Biochemist: What surface does this nanobody cover on its target, a bacterial toxin? Both chains are numbered sequentially.

Toxin: MNIVFDELKNRKLKKERNVTFEMVIEKMAKGEILLDFEHPNKEKYPNQRIMVIELNGYPCCVPYIQTNDEIVLKTIFPDRRFKKLLKKGDKP

Starting nanobody: QVQLVESGGGLVQAGGSLRLSCAASGYTSRINSMGWFRQAPGKEREGVAAMLLIFDKPLYADSVKGRFTISRDKGKNTVYLQMDSLKPEDTATYYCAAGTGFSRFKNYDHWGQGTQVTVSS

Co-folded model of the target and the binder:
Amino acid sequence: MNIVFDELKNRKLKKERNVTFEMVIEKMAKGEILLDFEHPNKEKYPNQRIMVIELNGYPCCVPYIQTNDEIVLKTIFPDRRFKKLLKKGDKP
Amino acid sequence: QVQLVESGGGLVQAGGSLRLSCAASGYTSRINSMGWFRQAPGKEREGVAAMLLIFDKPLYADSVKGRFTISRDKGKNTVYLQMDSLKPEDTATYYCAAGTGFSRFKNYDHWGQGTQVTVSS
């Protein structure tokens, strides 16, 4: 299984928001995910899920799609609604 | 529809070793993590060790680091828990679990029936 993303989107995210998909992948590899849930609007975004992670000290949402062979990271955006989750990661 | 089958539990003296196995079958394409949890009588279920499958990355609870090792068979959805230097406080029912998330010990949706591990002094 591969994790993939749009390279042009990644460069834009780095320039405009100081975040990258590589930072997301590092958090995933450490198991440092605050929430992971299905997109509430399944009609518009079927099979899309959202990870919430802390990047640069702030909660960010990372929409993604998982198929049998790939995880496709779509974007990264900060979301103040999840500030209360900014704690140390999950207990071991 | 994922089925998890554990094996390897039993009775062992303190200081001894056991190896647990868990095989996943069925519709496993969405499984991103597999791991081991345990529950002793009167206690809450706690995570012990997990494998983030896409990264081949083991994660451990602090209480078992250095004593327990999680591993997997790369050609199969099977994980193993090697338990060394066992202590009476490791006595518990051990559950294999699998999930679609990437958190250490959260978002586990599929659970085995559990296998008893008893460590006598």

Structural biologist: Its CDR2 loop lies across a greasy patch around toxin I3, M28 and A29. CDR3 reaches the neighbouring strands, and CDR1 meets toxin Q66 and N68. All structures and binding outcomes here are computed predictions, not measurements. Each candidate modifies the working design, and its substitutions are kept only if predicted binding improves.

Biochemist: Would N32D/R104L/F105Y/K106G strengthen the nanobody's grip?

Structural biologist: No, the predicted grip is far weaker. Originally, binder N32 hydrogen-bonds to toxin Q66, while binder R104 and F105 touch toxin G31 and P92. No reliable pose emerges. Losing two positive charges and adding a negative one may hurt, but no substitution can be singled out.

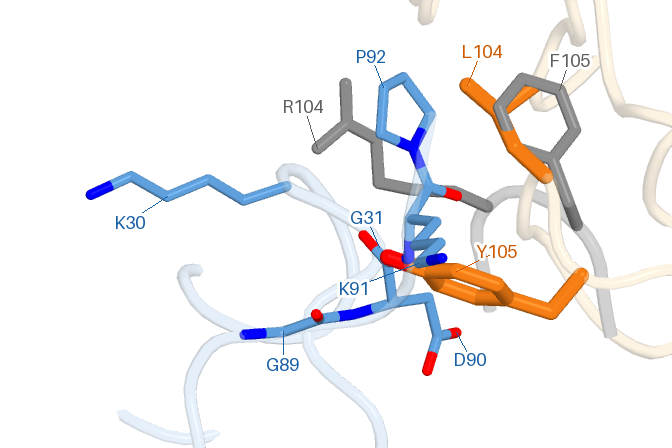
F105Y and R104L overlaid on the earlier pose near toxin G31 and P92, with old side chains gray, new ones orange and toxin residues blue. In every panel, a dashed line is a polar contact in that particular model; the discussion ignores those that don't recur across predictions.

Biochemist: After Y27F/L52A/F55W/N107T, how well does it bind?

Structural biologist: Probably far less well, and its placement becomes uncertain. Binder L52 rests on toxin A29, and binder F55 on toxin I3, I25, M28 and A29. Shrinking one and enlarging the other may spoil that hydrophobic fit.

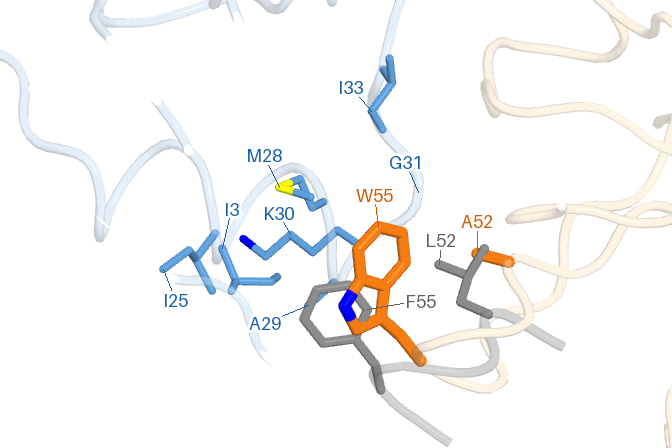
F55W and L52A beside toxin I3, I25, M28 and A29.

Biochemist: Is the binder improved by F102Y alone?

Structural biologist: It appears not; predicted binding worsens. Binder F102 nestles among toxin M28, M51, Y64 and I71, whereas the tyrosine version finds no convincing pose. This largely nonpolar pocket presumably accommodates the added hydroxyl poorly.

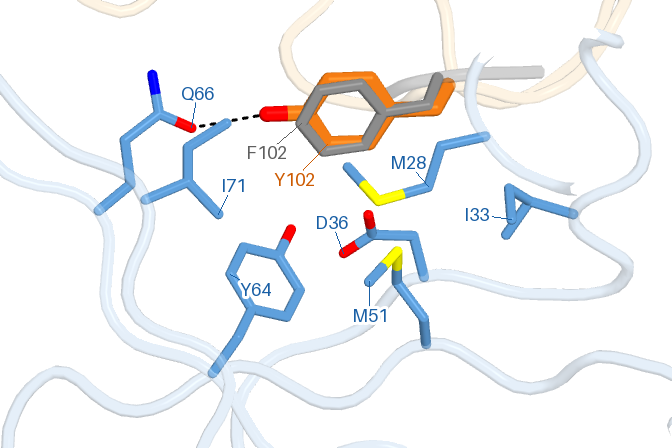
F102Y among toxin M28, M51, Y64 and I71.

Biochemist: Would T100Y tighten the hold?

Structural biologist: Yes, predicted binding strengthens, so this becomes the working design. Threonine only grazes toxin R49, while tyrosine lies against it, a pairing that suits an aromatic ring and arginine. Elsewhere, binder K57 gains contact with toxin K30 and G31, although CDR2 leaves toxin I3.

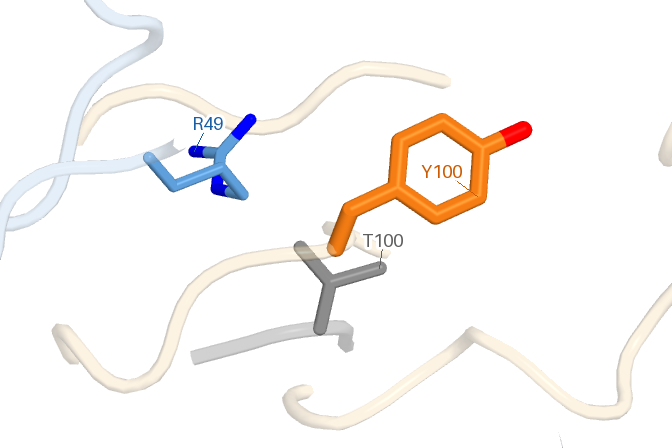
T100Y beside toxin R49.

Biochemist: And how does it bind after Y100W?

Structural biologist: Probably much less well than with tyrosine. Tryptophan touches toxin D36 as well as R49, but the nanobody shifts, and binder K57 loses its new contacts. The larger ring may fit only by displacing the binder.

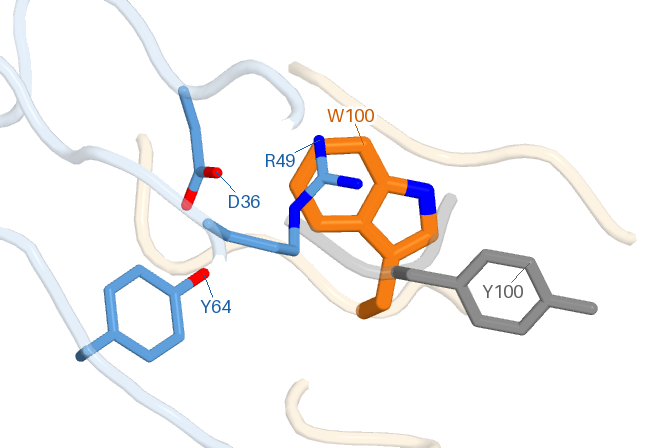
Y100W near toxin D36, R49 and Y64.

Biochemist: Does K57R/G99S/G101S/K106R improve it?

Structural biologist: It appears so; predicted binding is stronger, and all four join Y100 in the working design. Binder R57 hydrogen-bonds to the backbone of toxin A29. Where glycine and lysine only brushed the surface, binder S101 bonds to toxin D36, and binder R106 to the backbone of toxin L34 and G89. Binder S99 makes no lasting contact. Arginine's reach and multiple donors suit exposed carbonyls, though the credit cannot be divided.

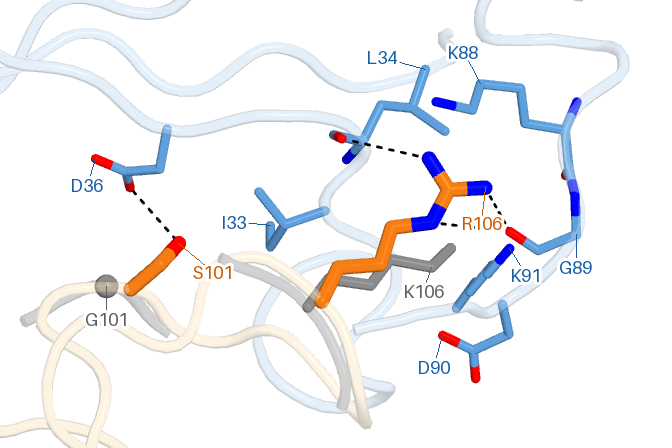
K106R and G101S near toxin L34, D36 and G89, with the earlier binder overlaid on the new pose.

Biochemist: Would R57N/S101A/R106G/N107P give a firmer grip?

Structural biologist: No, the modelled grip weakens sharply. Binder N57 keeps the bond to toxin A29, but alanine cannot hydrogen-bond to the toxin D36 side chain. Binder positions 106 and 107 let go altogether, including N107's bond to the toxin D36 backbone. Dismantling this polar network is the likely cost.

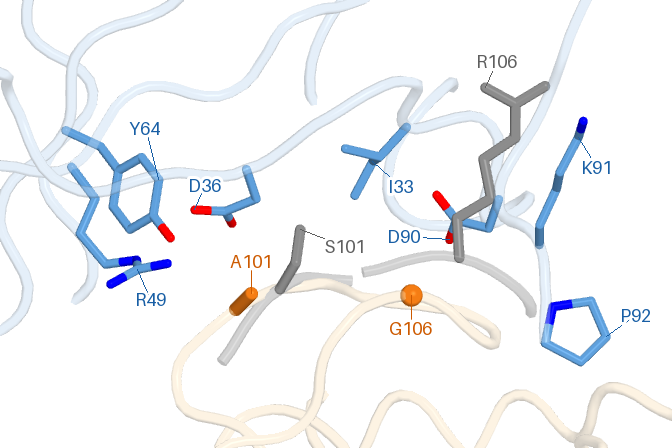
R106G and S101A near toxin I33, D36 and D90.

Biochemist: What is binding like after N32S/F102Y/F105L/N107D?

Structural biologist: Probably far poorer, with no dependable pose. F102Y was already unfavorable alone. Serine may also be too short to reach toxin Q66, and aspartate would bring negative charge near toxin D36.

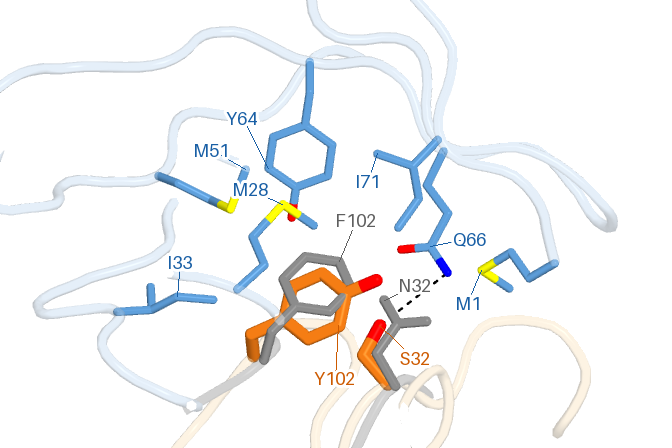
F102Y and N32S near toxin M28, M51, Y64 and Q66.

Biochemist: Is F105H an improvement?

Structural biologist: It appears not; predicted binding falls steeply. Binder F105 now leans on toxin D90, which the smaller, more polar histidine hardly reaches. Binder R30 also loses toxin T67 and N68, so the ring may help position the whole nanobody.

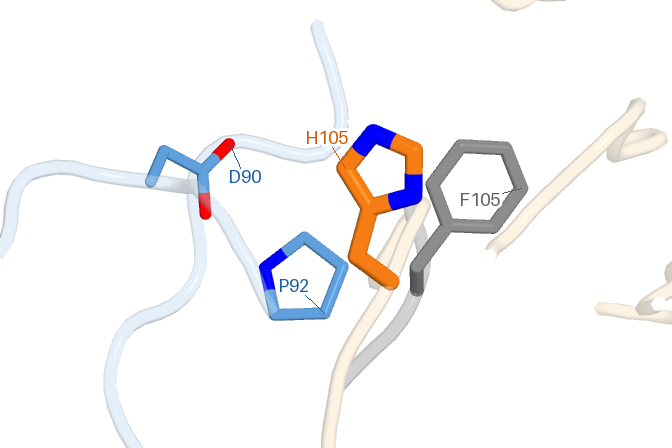
F105H beside toxin D90 and P92.

Biochemist: Would N32L/R57I/L59I/N107Q strengthen binding?

Structural biologist: No, it is predicted to be much weaker, and the pose is unresolved. Leucine and isoleucine cannot supply the side-chain hydrogen bonds that binder N32 and R57 make to toxin Q66 and A29, which may explain part of the loss.

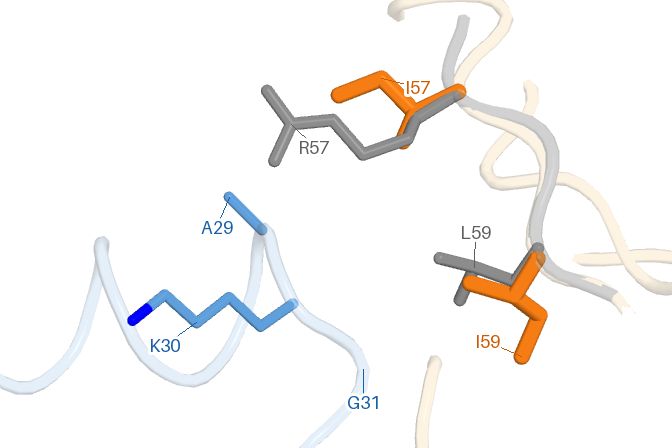
R57I and L59I overlaid on the earlier pose near toxin A29, K30 and G31.

Biochemist: How does it fare after L52N/Y100R/F102L/S103T?

Structural biologist: It probably binds far less well. Binder N52 abandons toxin A29 and G31. Binder R100 forms a salt bridge with toxin E38 but sits near the like-charged toxin R49. Binder L102 keeps toxin M51 and Y64 but loses M28 and I71. New contacts, including binder T103 on toxin I33 and L35, apparently cannot compensate.

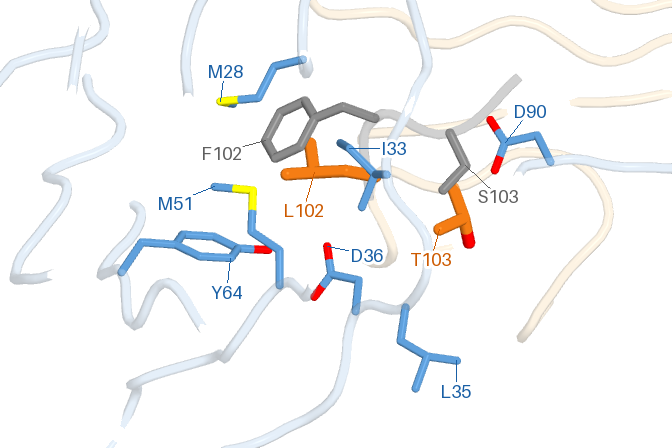
F102L and S103T near toxin M28, I33, L35 and M51.

Biochemist: Is the binder improved by Y100Q?

Structural biologist: It appears not; predicted binding hardly changes, so tyrosine stays. Glutamine also lies against toxin R49, suggesting that a neutral side chain of suitable reach can serve without being aromatic.

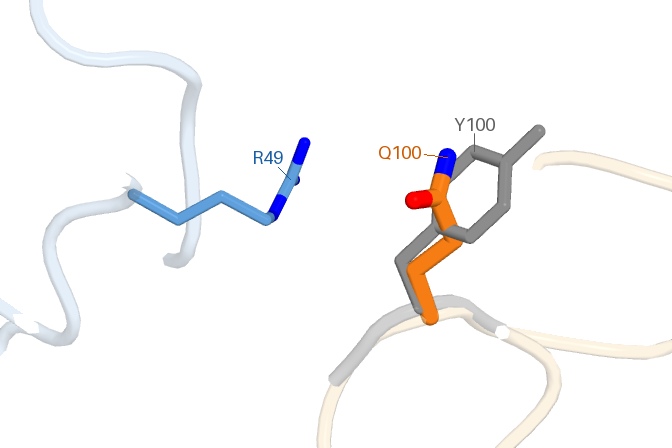
Y100Q beside toxin R49.

Biochemist: Would R104W make it hold more tightly?

Structural biologist: No, the computed hold is far weaker. Binder R104 has a salt bridge with toxin D90 and a backbone bond to toxin G31. Tryptophan trades these for packing on toxin K30 and G31 and a bond to the K30 backbone. The charge pair seems worth more than the added bulk.

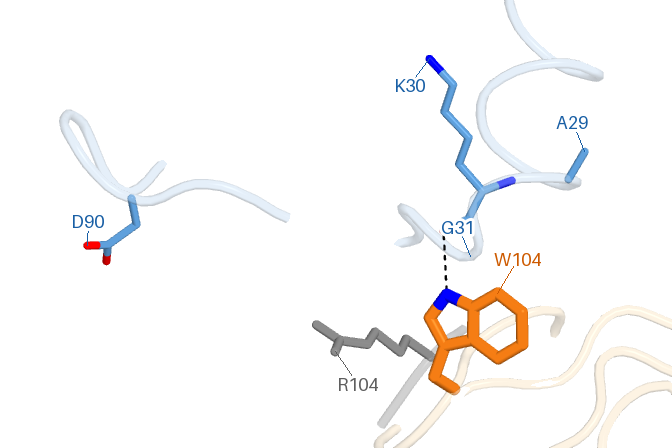
R104W near toxin K30, G31 and D90.

Biochemist: After F55Y/S101Y/F102D/R106T, how well does it bind?

Structural biologist: Probably much less well, and no trustworthy pose forms. Aspartate would put charge into the nonpolar pocket that binder F102 fills, tyrosine could crowd toxin D36, and threonine lacks arginine's reach. Any of these could contribute.

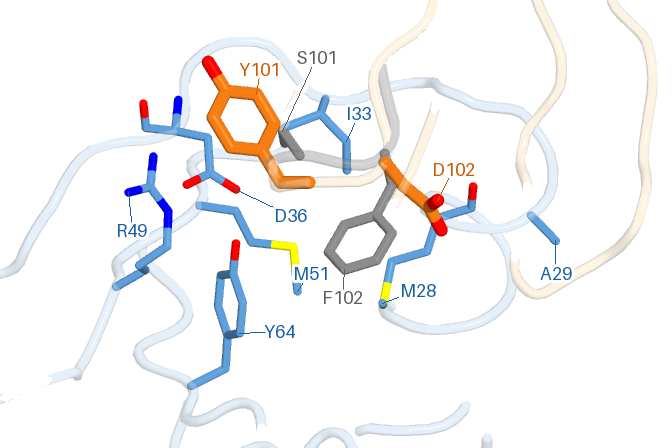
S101Y and F102D overlaid on the earlier pose near toxin M28, D36, M51 and Y64.

Biochemist: Does R57S/S101V/F102V/R106L help?

Structural biologist: Apparently not; predicted binding drops greatly. The hydrogen bonds from binder positions 57, 101 and 106 disappear. Binder V102 touches only toxin M28 and I33, seemingly too short to fill the pocket.

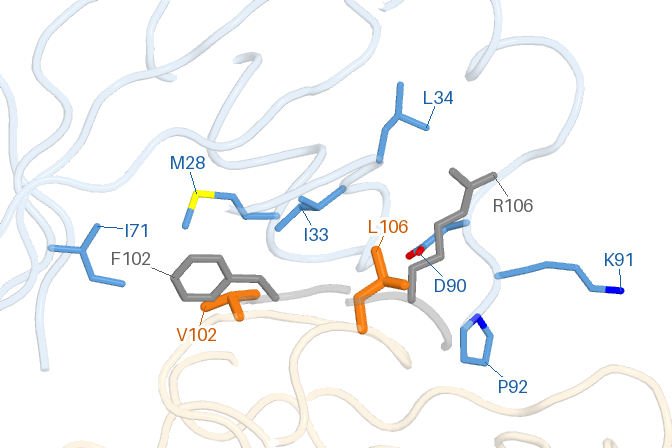
F102V and R106L near toxin M28, I33, L34 and I71.

Biochemist: Would R30Y/R57L/Y100H/S101G strengthen the grip?

Structural biologist: No, it weakens the predicted grip. Binder Y30 retains most of arginine's contacts but loses the bond to the toxin Q66 backbone. Binder L57 and G101 give up bonds to toxin A29 and D36, and binder H100 only skims toxin R49. These losses plausibly add up.

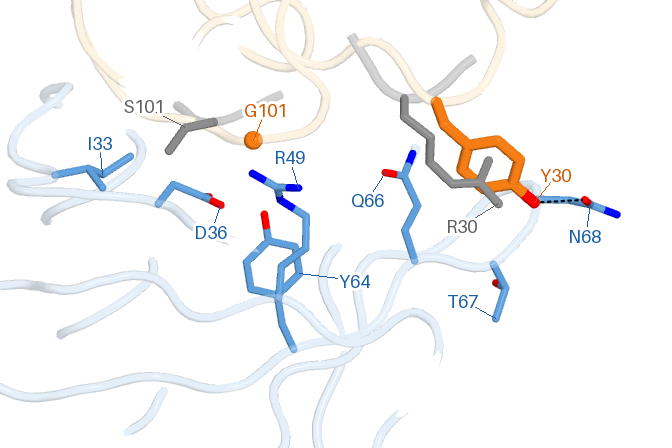
R30Y and S101G near toxin D36, Q66, T67 and N68.

Biochemist: Which design comes out best overall?

Structural biologist: The one carrying K57R/G99S/T100Y/G101S/K106R. It is predicted to bind far better than the start, with moderate confidence in its interface.

Final nanobody: QVQLVESGGGLVQAGGSLRLSCAASGYTSRINSMGWFRQAPGKEREGVAAMLLIFDRPLYADSVKGRFTISRDKGKNTVYLQMDSLKPEDTATYYCAASYSFSRFRNYDHWGQGTQVTVSS

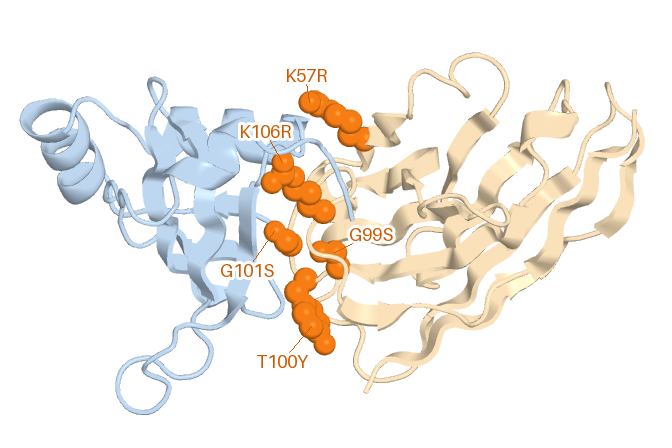
The final complex, with the toxin pale blue, the nanobody pale orange and side chains that differ from the start as orange spheres.

Biochemist: So what does this toxin want from a binder?

Structural biologist: The predictions favor a hydrophobic centre surrounded by polar anchors. Single substitutions give the clearest guidance: binder F102 in the pocket of toxin M28, M51, Y64 and I71, binder R104 and F105 against toxin D90, and tyrosine or glutamine at binder position 100 against toxin R49.

With less direct support, they favor nonpolar binder L52, I54 and F55 over the greasy patch. They also favor hydrogen bonds from binder R57, R106 and N107 to the toxin backbone, from binder S101 to toxin D36, and from binder R30 and N32 around toxin Q66.

On the binder, they argue against a hydroxyl on the ring at 102, tryptophan at 100 or 104, histidine at 105, and stripping away several hydrogen-bonding side chains together.